Client: My target is the YCII-related domain-containing protein from Janthinobacterium sp. AD80: MNDYIIFMHDDTETPVDVATPAWDSYFAMLRASGRFCGGSSIDAGVCVHRSGQAREVTPHLSGYIRVQAESIDDAKRLLIGNPVLNAGGTLEIRELPQD

The starting antibody Fv is: VH: EVQLVESGGGLVQPGRSLRLSCAASGFTISRSTMHWVRQAPGKGLEWVSGISNAEGTTDYADSVKGRFTISRDNAKNSLYLQMNSLRAEDTALYYCAKHSLFSADDGTAKWYWGQGTLVTVSS VL: DIQMTQSPSSLSASVGDRVTITCRASQSVDISFNWFQHKPGKAPKLLIYGADVLKSGVPSRFSGSGSGTDFTLTISSLQPEDFATYYCQQRYEITRITFGQGTKLEIK

In silico complex, binder last:
Amino acid sequence: MNDYIIFMHDDTETPVDVATPAWDSYFAMLRASGRFCGGSSIDAGVCVHRSGQAREVTPHLSGYIRVQAESIDDAKRLLIGNPVLNAGGTLEIRELPQD
Amino acid sequence: EVQLVESGGGLVQPGRSLRLSCAASGFTISRSTMHWVRQAPGKGLEWVSGISNAEGTTDYADSVKGRFTISRDNAKNSLYLQMNSLRAEDTALYYCAKHSLFSADDGTAKWYWGQGTLVTVSS
Amino acid sequence: DIQMTQSPSSLSASVGDRVTITCRASQSVDISFNWFQHKPGKAPKLLIYGADVLKSGVPSRFSGSGSGTDFTLTISSLQPEDFATYYCQQRYEITRITFGQGTKLEIK
């Protein structure tokens, strides 16, 4: 099992309310899979650079989840029912290497 | 840390107005669906009003509809409840509340509540 | 509008008793359903979310069940700190959240 972080972007074609019941259904599926490792909303932030001139905060991120899966293709199956995906938003899957 | 701090409660006469404020910190209020919930003395919790994050859609309990207005000020990261034509039955402790899909402490669902602000409507 | 009806409205019980509180929604709320504990002078405390998921830090004597319209909160062995008022809540209507009328649990 590998560790993945899945970023949810804010580029949905239709608005997704954070209170929608579809989130309850989605997280119920994730908990039942045994592969859900937590998540959080992503809100405002700052970038710091030693020069005082930092890059912009990474735009378009609204939240993330962490999952365990056998591969990226396996991790994609855990996106079924995700409200951001269903509203036409982007989900970005990245592997978190284990040492 | 998510915090909600209510203010603006007090003693007022029937028919008068009050404006409640809820100062939010630790999150962006425009990205949250926010609620006012009240509890009258010796009574249960009663939802009063909500405002959605997506389109700013508002809704109200029948008991306050037409008299109360929920709003938010994104620049001040604050939620408001304008209460007009107050009645004795509006006497209650008023809470500002939000639901989170994730809490910082365990990554699971949480409800955040302020401490409440007391409104007493009495002659 | 979804109405939430709790039963009973009040309950007297002794330490060590098994307590069951029910809640009925006037239409389906699927699993968008919570149980809260509320003590005077405190903010409401989330016990159960998603109908049956125990919130972290809540004792295992608490459990929830149900989906759709019929929900149950159970306390398997009542403790002194459990004397409080319990509320069910639906969260299916997004901007409108509805509480049951509450169940006051008192010492016998």
């Amino acid at each position: 099992m590998n560790d993945y972080i899945i970023f949810m972007h804010d580029d949905t074609e239709t608005p997704v309310d954070v209170a929608t019941p579809a989130w309850d259904s989605y997280f119920a599926m994730l908990r039942a899979s045994g592969r859900f490792c937590g998540g959080s909303s992503i809100d405002a932030g700052v970038c710091v650079h030693r020069s005082g001139q930092a890059r912009e905060v990474t735009p378009h991120l609204s939240g993330y989840i962490r999952v365990q899966a056998e591969s990226i293709d396996d991790a994609k199956r855990l996106l079924i029912g995700n409200p951001v995906l269903n509203a036409g938003g982007t989900l970005e899957i990245r592997e978190l290497p284990q040492d | 840390e998510v915090q909600l701090v209510e203010s603006g409660g007090g003693l007022v006469q029937p028919g008068r107005s009050l404006r409640l404020s809820c100062a939010a910190s630790g999150f962006t209020i425009s990205r949250s669906t926010m609620h006012w919930v009240r509890q009258a003395p010796g009574k249960g919790l009663e939802w009063v009003s909500g405002i959605s994050n997506a389109e700013g859609t508002t809704d109200y309990a029948d008991s306050v509809k037409g008299r109360f207005t929920i709003s938010r000020d994104n620049a001040k990261n604050s939620l408001y409840l304008q209460m007009n034509s107050l009645r004795a039955e509006d006497t209650a402790l008023y809470y500002c509340a939000k639901h989170s899909l994730f809490s910082a402490d365990d990554g699971t669902a949480k409800w955040y509540w302020g401490q409440g602000t007391l409104v007493t409507v009495s002659s | 509008d979804i109405q939430m009806t709790q039963s009973p409205s009040s309950l007297s019980a002794s330490v060590g008793d098994r307590v069951t509180i029910t809640c009925r929604a006037s239409q389906s709320v699927d699993i968008s359903f919570n149980w809260f504990q509320h003590k005077p002078g405190k903010a409401p405390k989330l016990l159960i979310y998603g109908a049956d998921v125990l919130k972290s830090g809540v004792p295992s004597r608490f459990s929830g069940s149900g989906s759709g319209t019929d929900f149950t909160l159970t306390i398997s062995s009542l403790q002194p700190e459990d004397f409080a008022t319990y509320y069910c809540q639906q969260r299916y209507e997004i901007t409108r959240i509805t509480f049951g009328q509450g169940t006051k649990l008192e010492i016998k």

Consultant: Every structure and binding outcome here is a computed prediction, with nothing measured in the lab.

Client: Numbering sequentially along each chain, VH A54 rests on target D17, and VL Y92 on target P21. Do VH A54P and VL Y92G together weaken or strengthen binding?

Consultant: Neither; predicted binding is steady, so the start remains our reference. Both new residues only graze the target, while VL V53 picks up target R31, perhaps compensating.

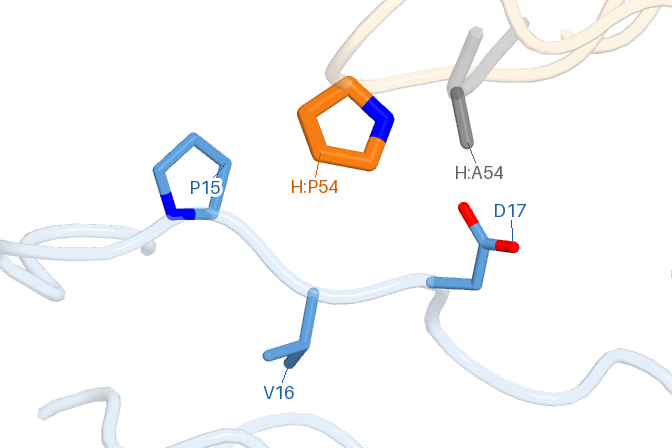
VH A54P near target P15, V16 and D17, with the old side chain gray, the new orange and the target blue. Throughout, dashed lines are the polar contacts of just the one model drawn; the text goes by what most predictions agree on, which may be fewer bonds.

Client: VH L101 lies against target W23 and F27, and VL S32 hydrogen-bonds to target D24. With VH L101D and VL S32D, is binding tightened or loosened?

Consultant: Greatly loosened, by the look of the prediction. No reliable pose emerges, but placing carboxylates beside aromatic rings and another acid is probably costly.

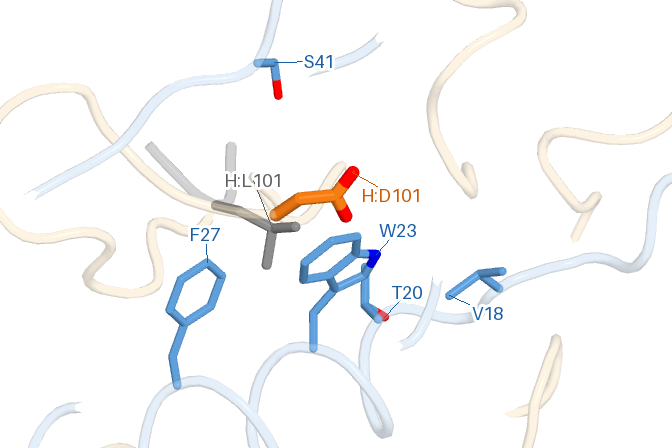
VH L101D with target W23 and F27.

Client: VH F102 contacts target F27, G39, S40 and I65. VL I31 touches target D24, while VL R91 salt-bridges it and hydrogen-bonds to target A19's backbone. Could VH F102S with VL I31V and R91Y weaken the interaction?

Consultant: Yes, it is predicted to. The pose shifts: the serine meets target W23, the valine skims target D24, and the tyrosine hydrogen-bonds to that acid. VH L101 loses both aromatic partners, suggesting disrupted hydrophobic packing.

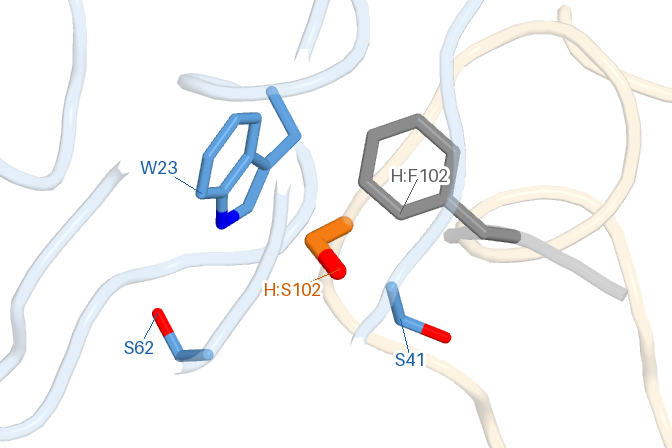
VH F102S near target W23, S41 and S62, with the old binder overlaid on the new pose.

Client: Returning to those aromatic and salt-bridge contacts, assess whether VH L101M with VL R91Q damages binding.

Consultant: It doesn't; modelled binding is stable, and the reference stays. Methionine keeps target W23 and glutamine touches target T20, so the salt bridge seems dispensable in this combination.

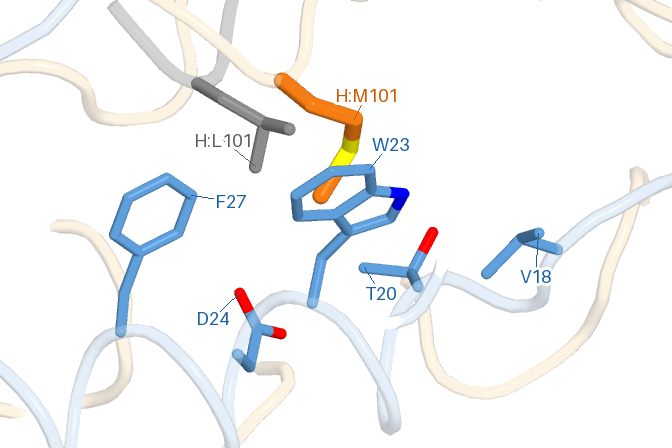
VH L101M beside target W23 and F27.

Client: VH N53 hydrogen-bonds to target V18's backbone, VH A54 touches target D17, and VH H99 has no steady partner. Before I order VH N53S, A54Y and H99Y, do they hurt binding?

Consultant: No, they help in the prediction, and this becomes the reference. VH S53 hydrogen-bonds to target D17, VH Y54 rests on target P15, and VH Y99 brushes target V18 and D24. A hydroxyl for the acid and a ring against proline plausibly suit this loop, though no change is isolated.

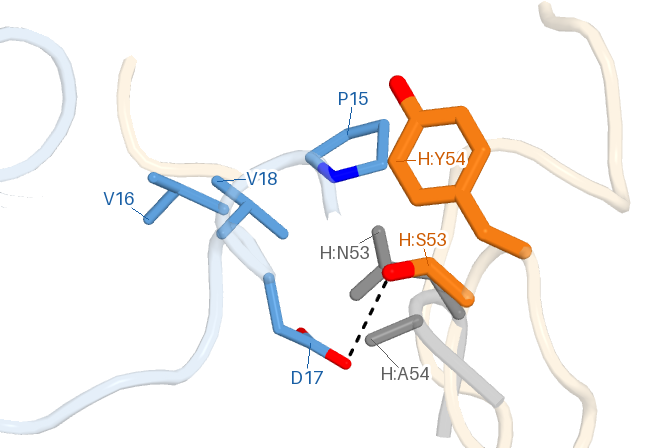
VH N53S and A54Y along target P15 to V18.

Client: VH T28 hydrogen-bonds to target D43, and VH L101 now contacts target V18, W23 and F27. Is the VH T28R, L101I variant predicted to bind better?

Consultant: No, predicted worse. Arginine salt-bridges target D43 and isoleucine keeps the same partners, so the contacts don't explain this round.

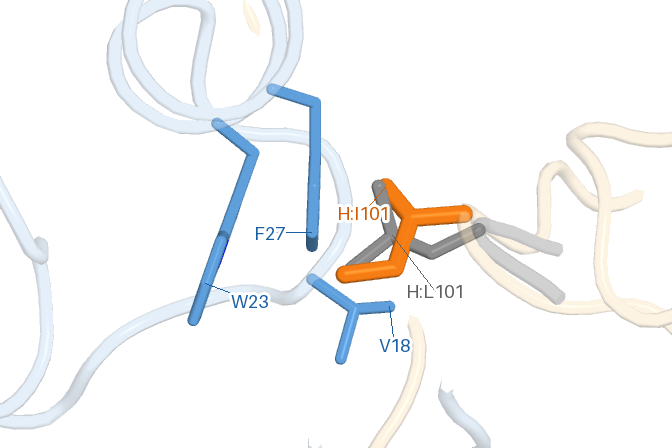
VH L101I among target V18, W23 and F27.

Client: Alongside VH T28, VH R31 engages target D43, plus target I42's backbone. VL I94 spans target D17 and A19 to P21. Do VH T28S and R31K with VL I94A weaken or strengthen binding?

Consultant: They weaken predicted binding. Serine keeps only the backbone hydrogen bond, lysine has no lasting contact, and alanine reaches only target A19. Positive charge alone apparently cannot reproduce arginine's contacts.

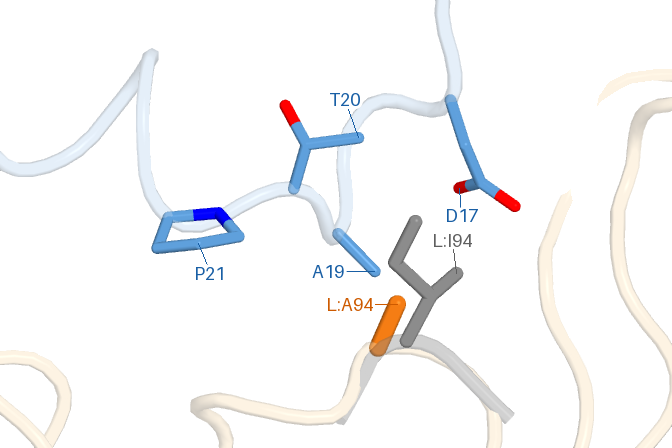
VL I94A facing target D17, A19, T20 and P21.

Client: VH R31 holds target I42 and D43, VH G107 grazes target G39, and VL Y92 covers target P21. With VH R31Q, VH G107I and VL Y92M, is binding tightened or loosened?

Consultant: Loosened, going by the prediction. Isoleucine reaches target F36 and G38, and methionine keeps target P21, but glutamine loses arginine's hydrogen bond and salt bridge, which may outweigh the added packing.

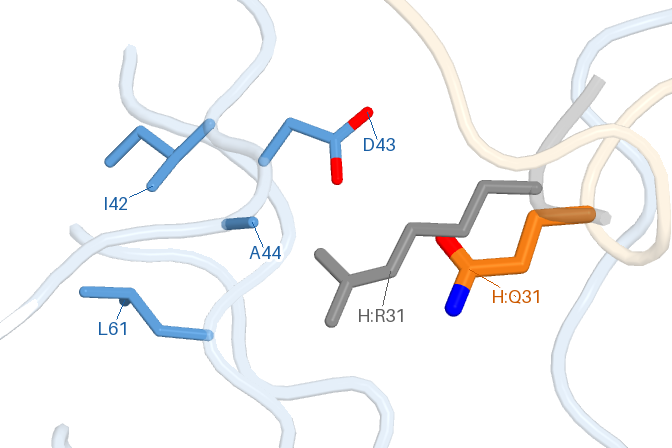
VH R31Q near target I42 and D43.

Client: VH S52 skims target D17, while VL S32 and R91 both engage target D24. Could VH S52A with VL S32Q and R91S weaken the interaction?

Consultant: Yes, severely in the prediction, leaving no trustworthy pose. Replacing both polar partners of target D24 at once may be responsible.

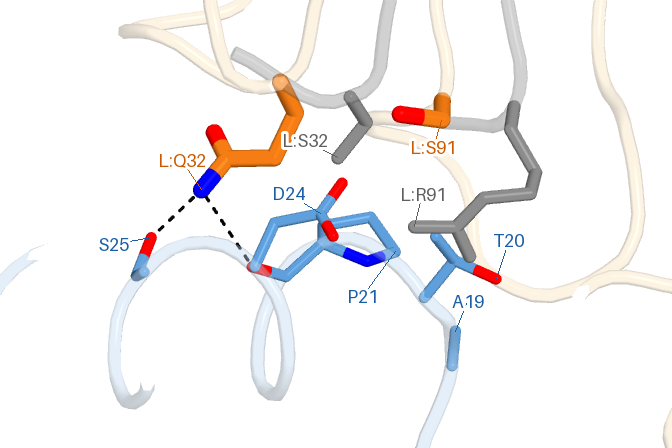
VL R91S and S32Q with target A19 and D24.

Client: VH R31 holds target I42 and D43, VH L101 meets the aromatic patch, and VL V53 brushes the target's own R31. Assess whether VH R31V, VH L101W and VL V53Y damage binding.

Consultant: They do; computed binding suffers greatly. Tyrosine settles on target R31, but valine loses the arginine's contacts. Tryptophan meets target W23, D24 and F27, and may be too bulky there.

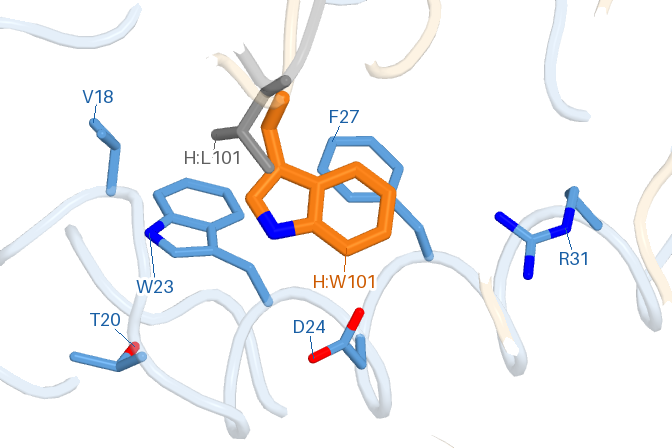
VH L101W against target W23, D24 and F27.

Client: VH S52 borders target D17, VH F102 contacts target F27, G39 and S40, and VL Y92 covers target P21. Before I order VH S52D, VH F102I and VL Y92L, do they hurt?

Consultant: Yes, predicted binding suffers. Both hydrophobic replacements keep their partners, but the aspartate sits near target D17, probably repelling it. VH R31 also loses its salt bridge.

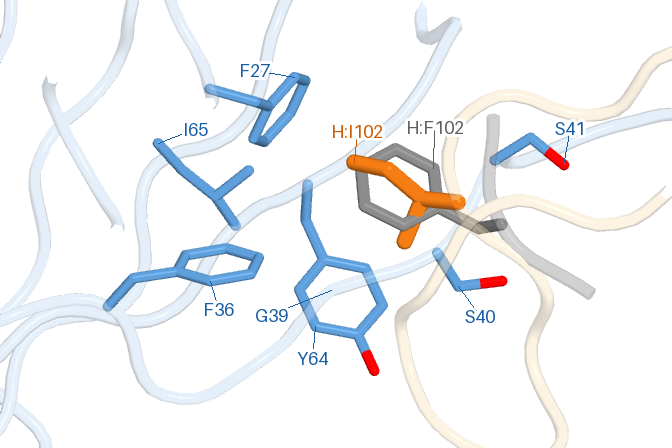
VH F102I beside target F27, G39 and S40.

Client: VH F102 has those same partners, and VL K55 has no steady one. Is VH F102L with VL K55A predicted to be the better binder?

Consultant: Yes, predicted better, and it becomes the reference. Leucine keeps the packing and adds backbone hydrogen bonds with target S41, while VL A55 stays out of contact. Leucine may let the loop sit closer to the strand, though either change could contribute.

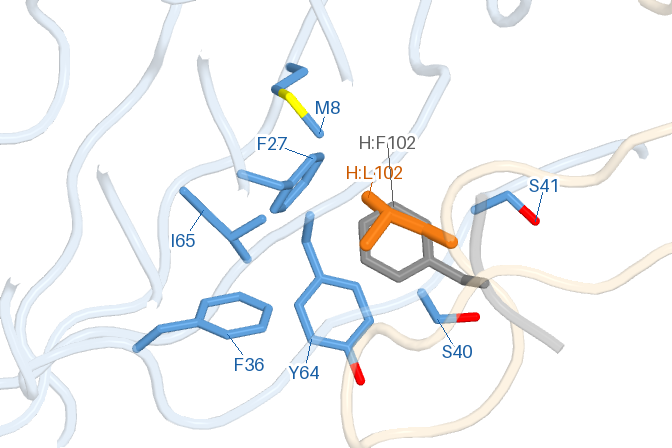
VH F102L near target F27, S40 and S41.

Client: VH E55 grazes target T14, VH A104 grazes target S40, and VH K110 lacks a steady contact. Do VH E55R, A104S and K110R weaken or strengthen binding?

Consultant: They strengthen predicted binding, giving a new reference. VH R55 lies on target P15, the other two gain no contacts, and VH D105 now salt-bridges target R66. That bridge may help, as may replacing an acid near the loop carrying target D17.

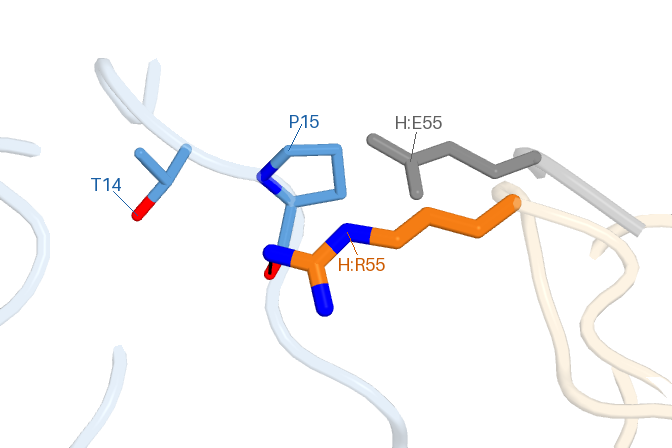
VH E55R beside target T14 and P15.

Client: VH Y99 now rests on target A19, VH S104 skims target S40, and VL Y49 skims target R31. With VH Y99G, VH S104H and VL Y49F, is binding tightened or loosened?

Consultant: Loosened, as modelled. Phenylalanine contacts target R31 and histidine remains peripheral, but glycine loses target A19, and VH T33 loses target D17 and A19. The VH tyrosine may support its neighbours.

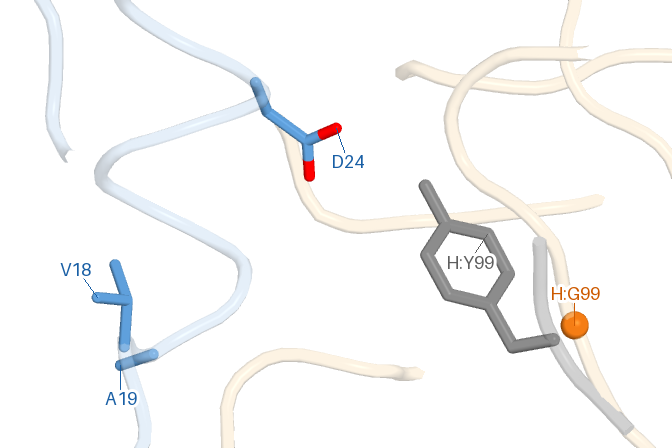
VH Y99G near target V18, A19 and D24.

Client: VH R31 now hydrogen-bonds to the backbones of target I42 and L61, and VH L102 contacts target F27, G39 and S40. Could VH R31F and L102V weaken the interaction?

Consultant: Yes, a large loss is expected. Valine keeps those partners, but phenylalanine merely leans on target D43. Its ring cannot replace arginine's hydrogen bonds, a likely cost.

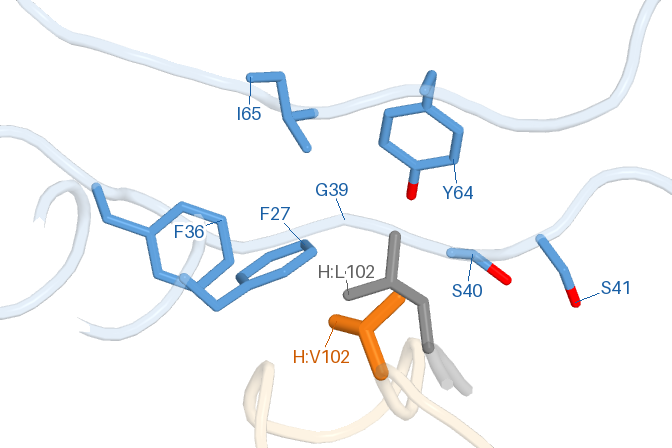
VH L102V facing target F27, G39 and S40.

Client: VH T28 hydrogen-bonds to target D43, VH G107 to target G39's backbone, and VL S32 to target D24. Assess whether VH T28G, VH G107D and VL S32T damage binding.

Consultant: They do; predicted binding suffers greatly. Glycine keeps only the backbone bond, and threonine touches target D24 without hydrogen-bonding. Aspartate contacts target G38 and bonds to target G39, but the backbone pairing is gone. Precise hydrogen-bond geometry probably matters here.

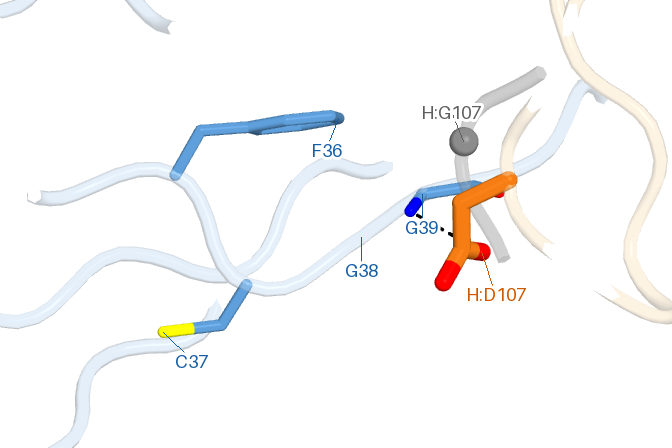
VH G107D beside target G38 and G39.

Client: Which design comes out best overall?

Consultant: The one carrying VH N53S, A54Y, E55R, H99Y, F102L, A104S and K110R, plus VL K55A. It is predicted to bind far better than the start, with a confidently modelled interface: VH: EVQLVESGGGLVQPGRSLRLSCAASGFTISRSTMHWVRQAPGKGLEWVSGISSYRGTTDYADSVKGRFTISRDNAKNSLYLQMNSLRAEDTALYYCAKYSLLSSDDGTARWYWGQGTLVTVSS VL: DIQMTQSPSSLSASVGDRVTITCRASQSVDISFNWFQHKPGKAPKLLIYGADVLASGVPSRFSGSGSGTDFTLTISSLQPEDFATYYCQQRYEITRITFGQGTKLEIK

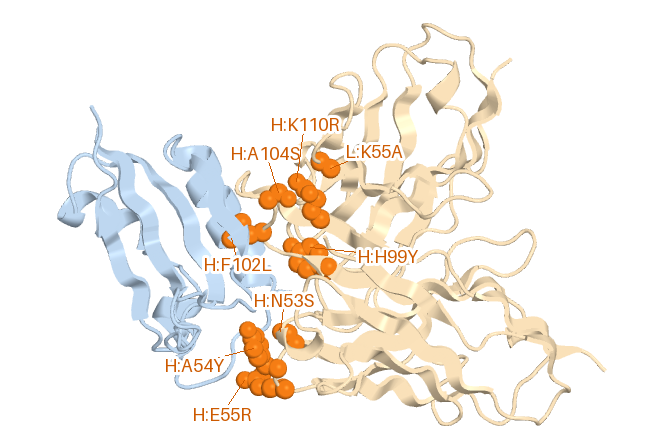
The final complex, with the target pale blue, the binder pale orange and changed side chains as orange spheres.

Client: What does this target want from a binder?

Consultant: The predictions favor medium-sized hydrophobic side chains, leucine in the best design, at VH 101 and 102, against target W23, F27 and the G39–S40 strand. Along the target's P15–P21 loop, they favor small hydroxyls at VH 33 and 53, and packing from VH Y54, R55 and Y99 and VL I94.

Around these, they favor polar partners: VH T28 for target D43, VH R31 for the nearby backbone, VH G107's backbone for target G39, VH D105 for target R66, and VL S32 and R91 for target D24, although glutamine seems tolerated at VL 91.

They disfavor acids beside target D17, D24 or the aromatic patch, and replacing VH R31 or VL S32. Since every round combines changes, these individual preferences remain inferences.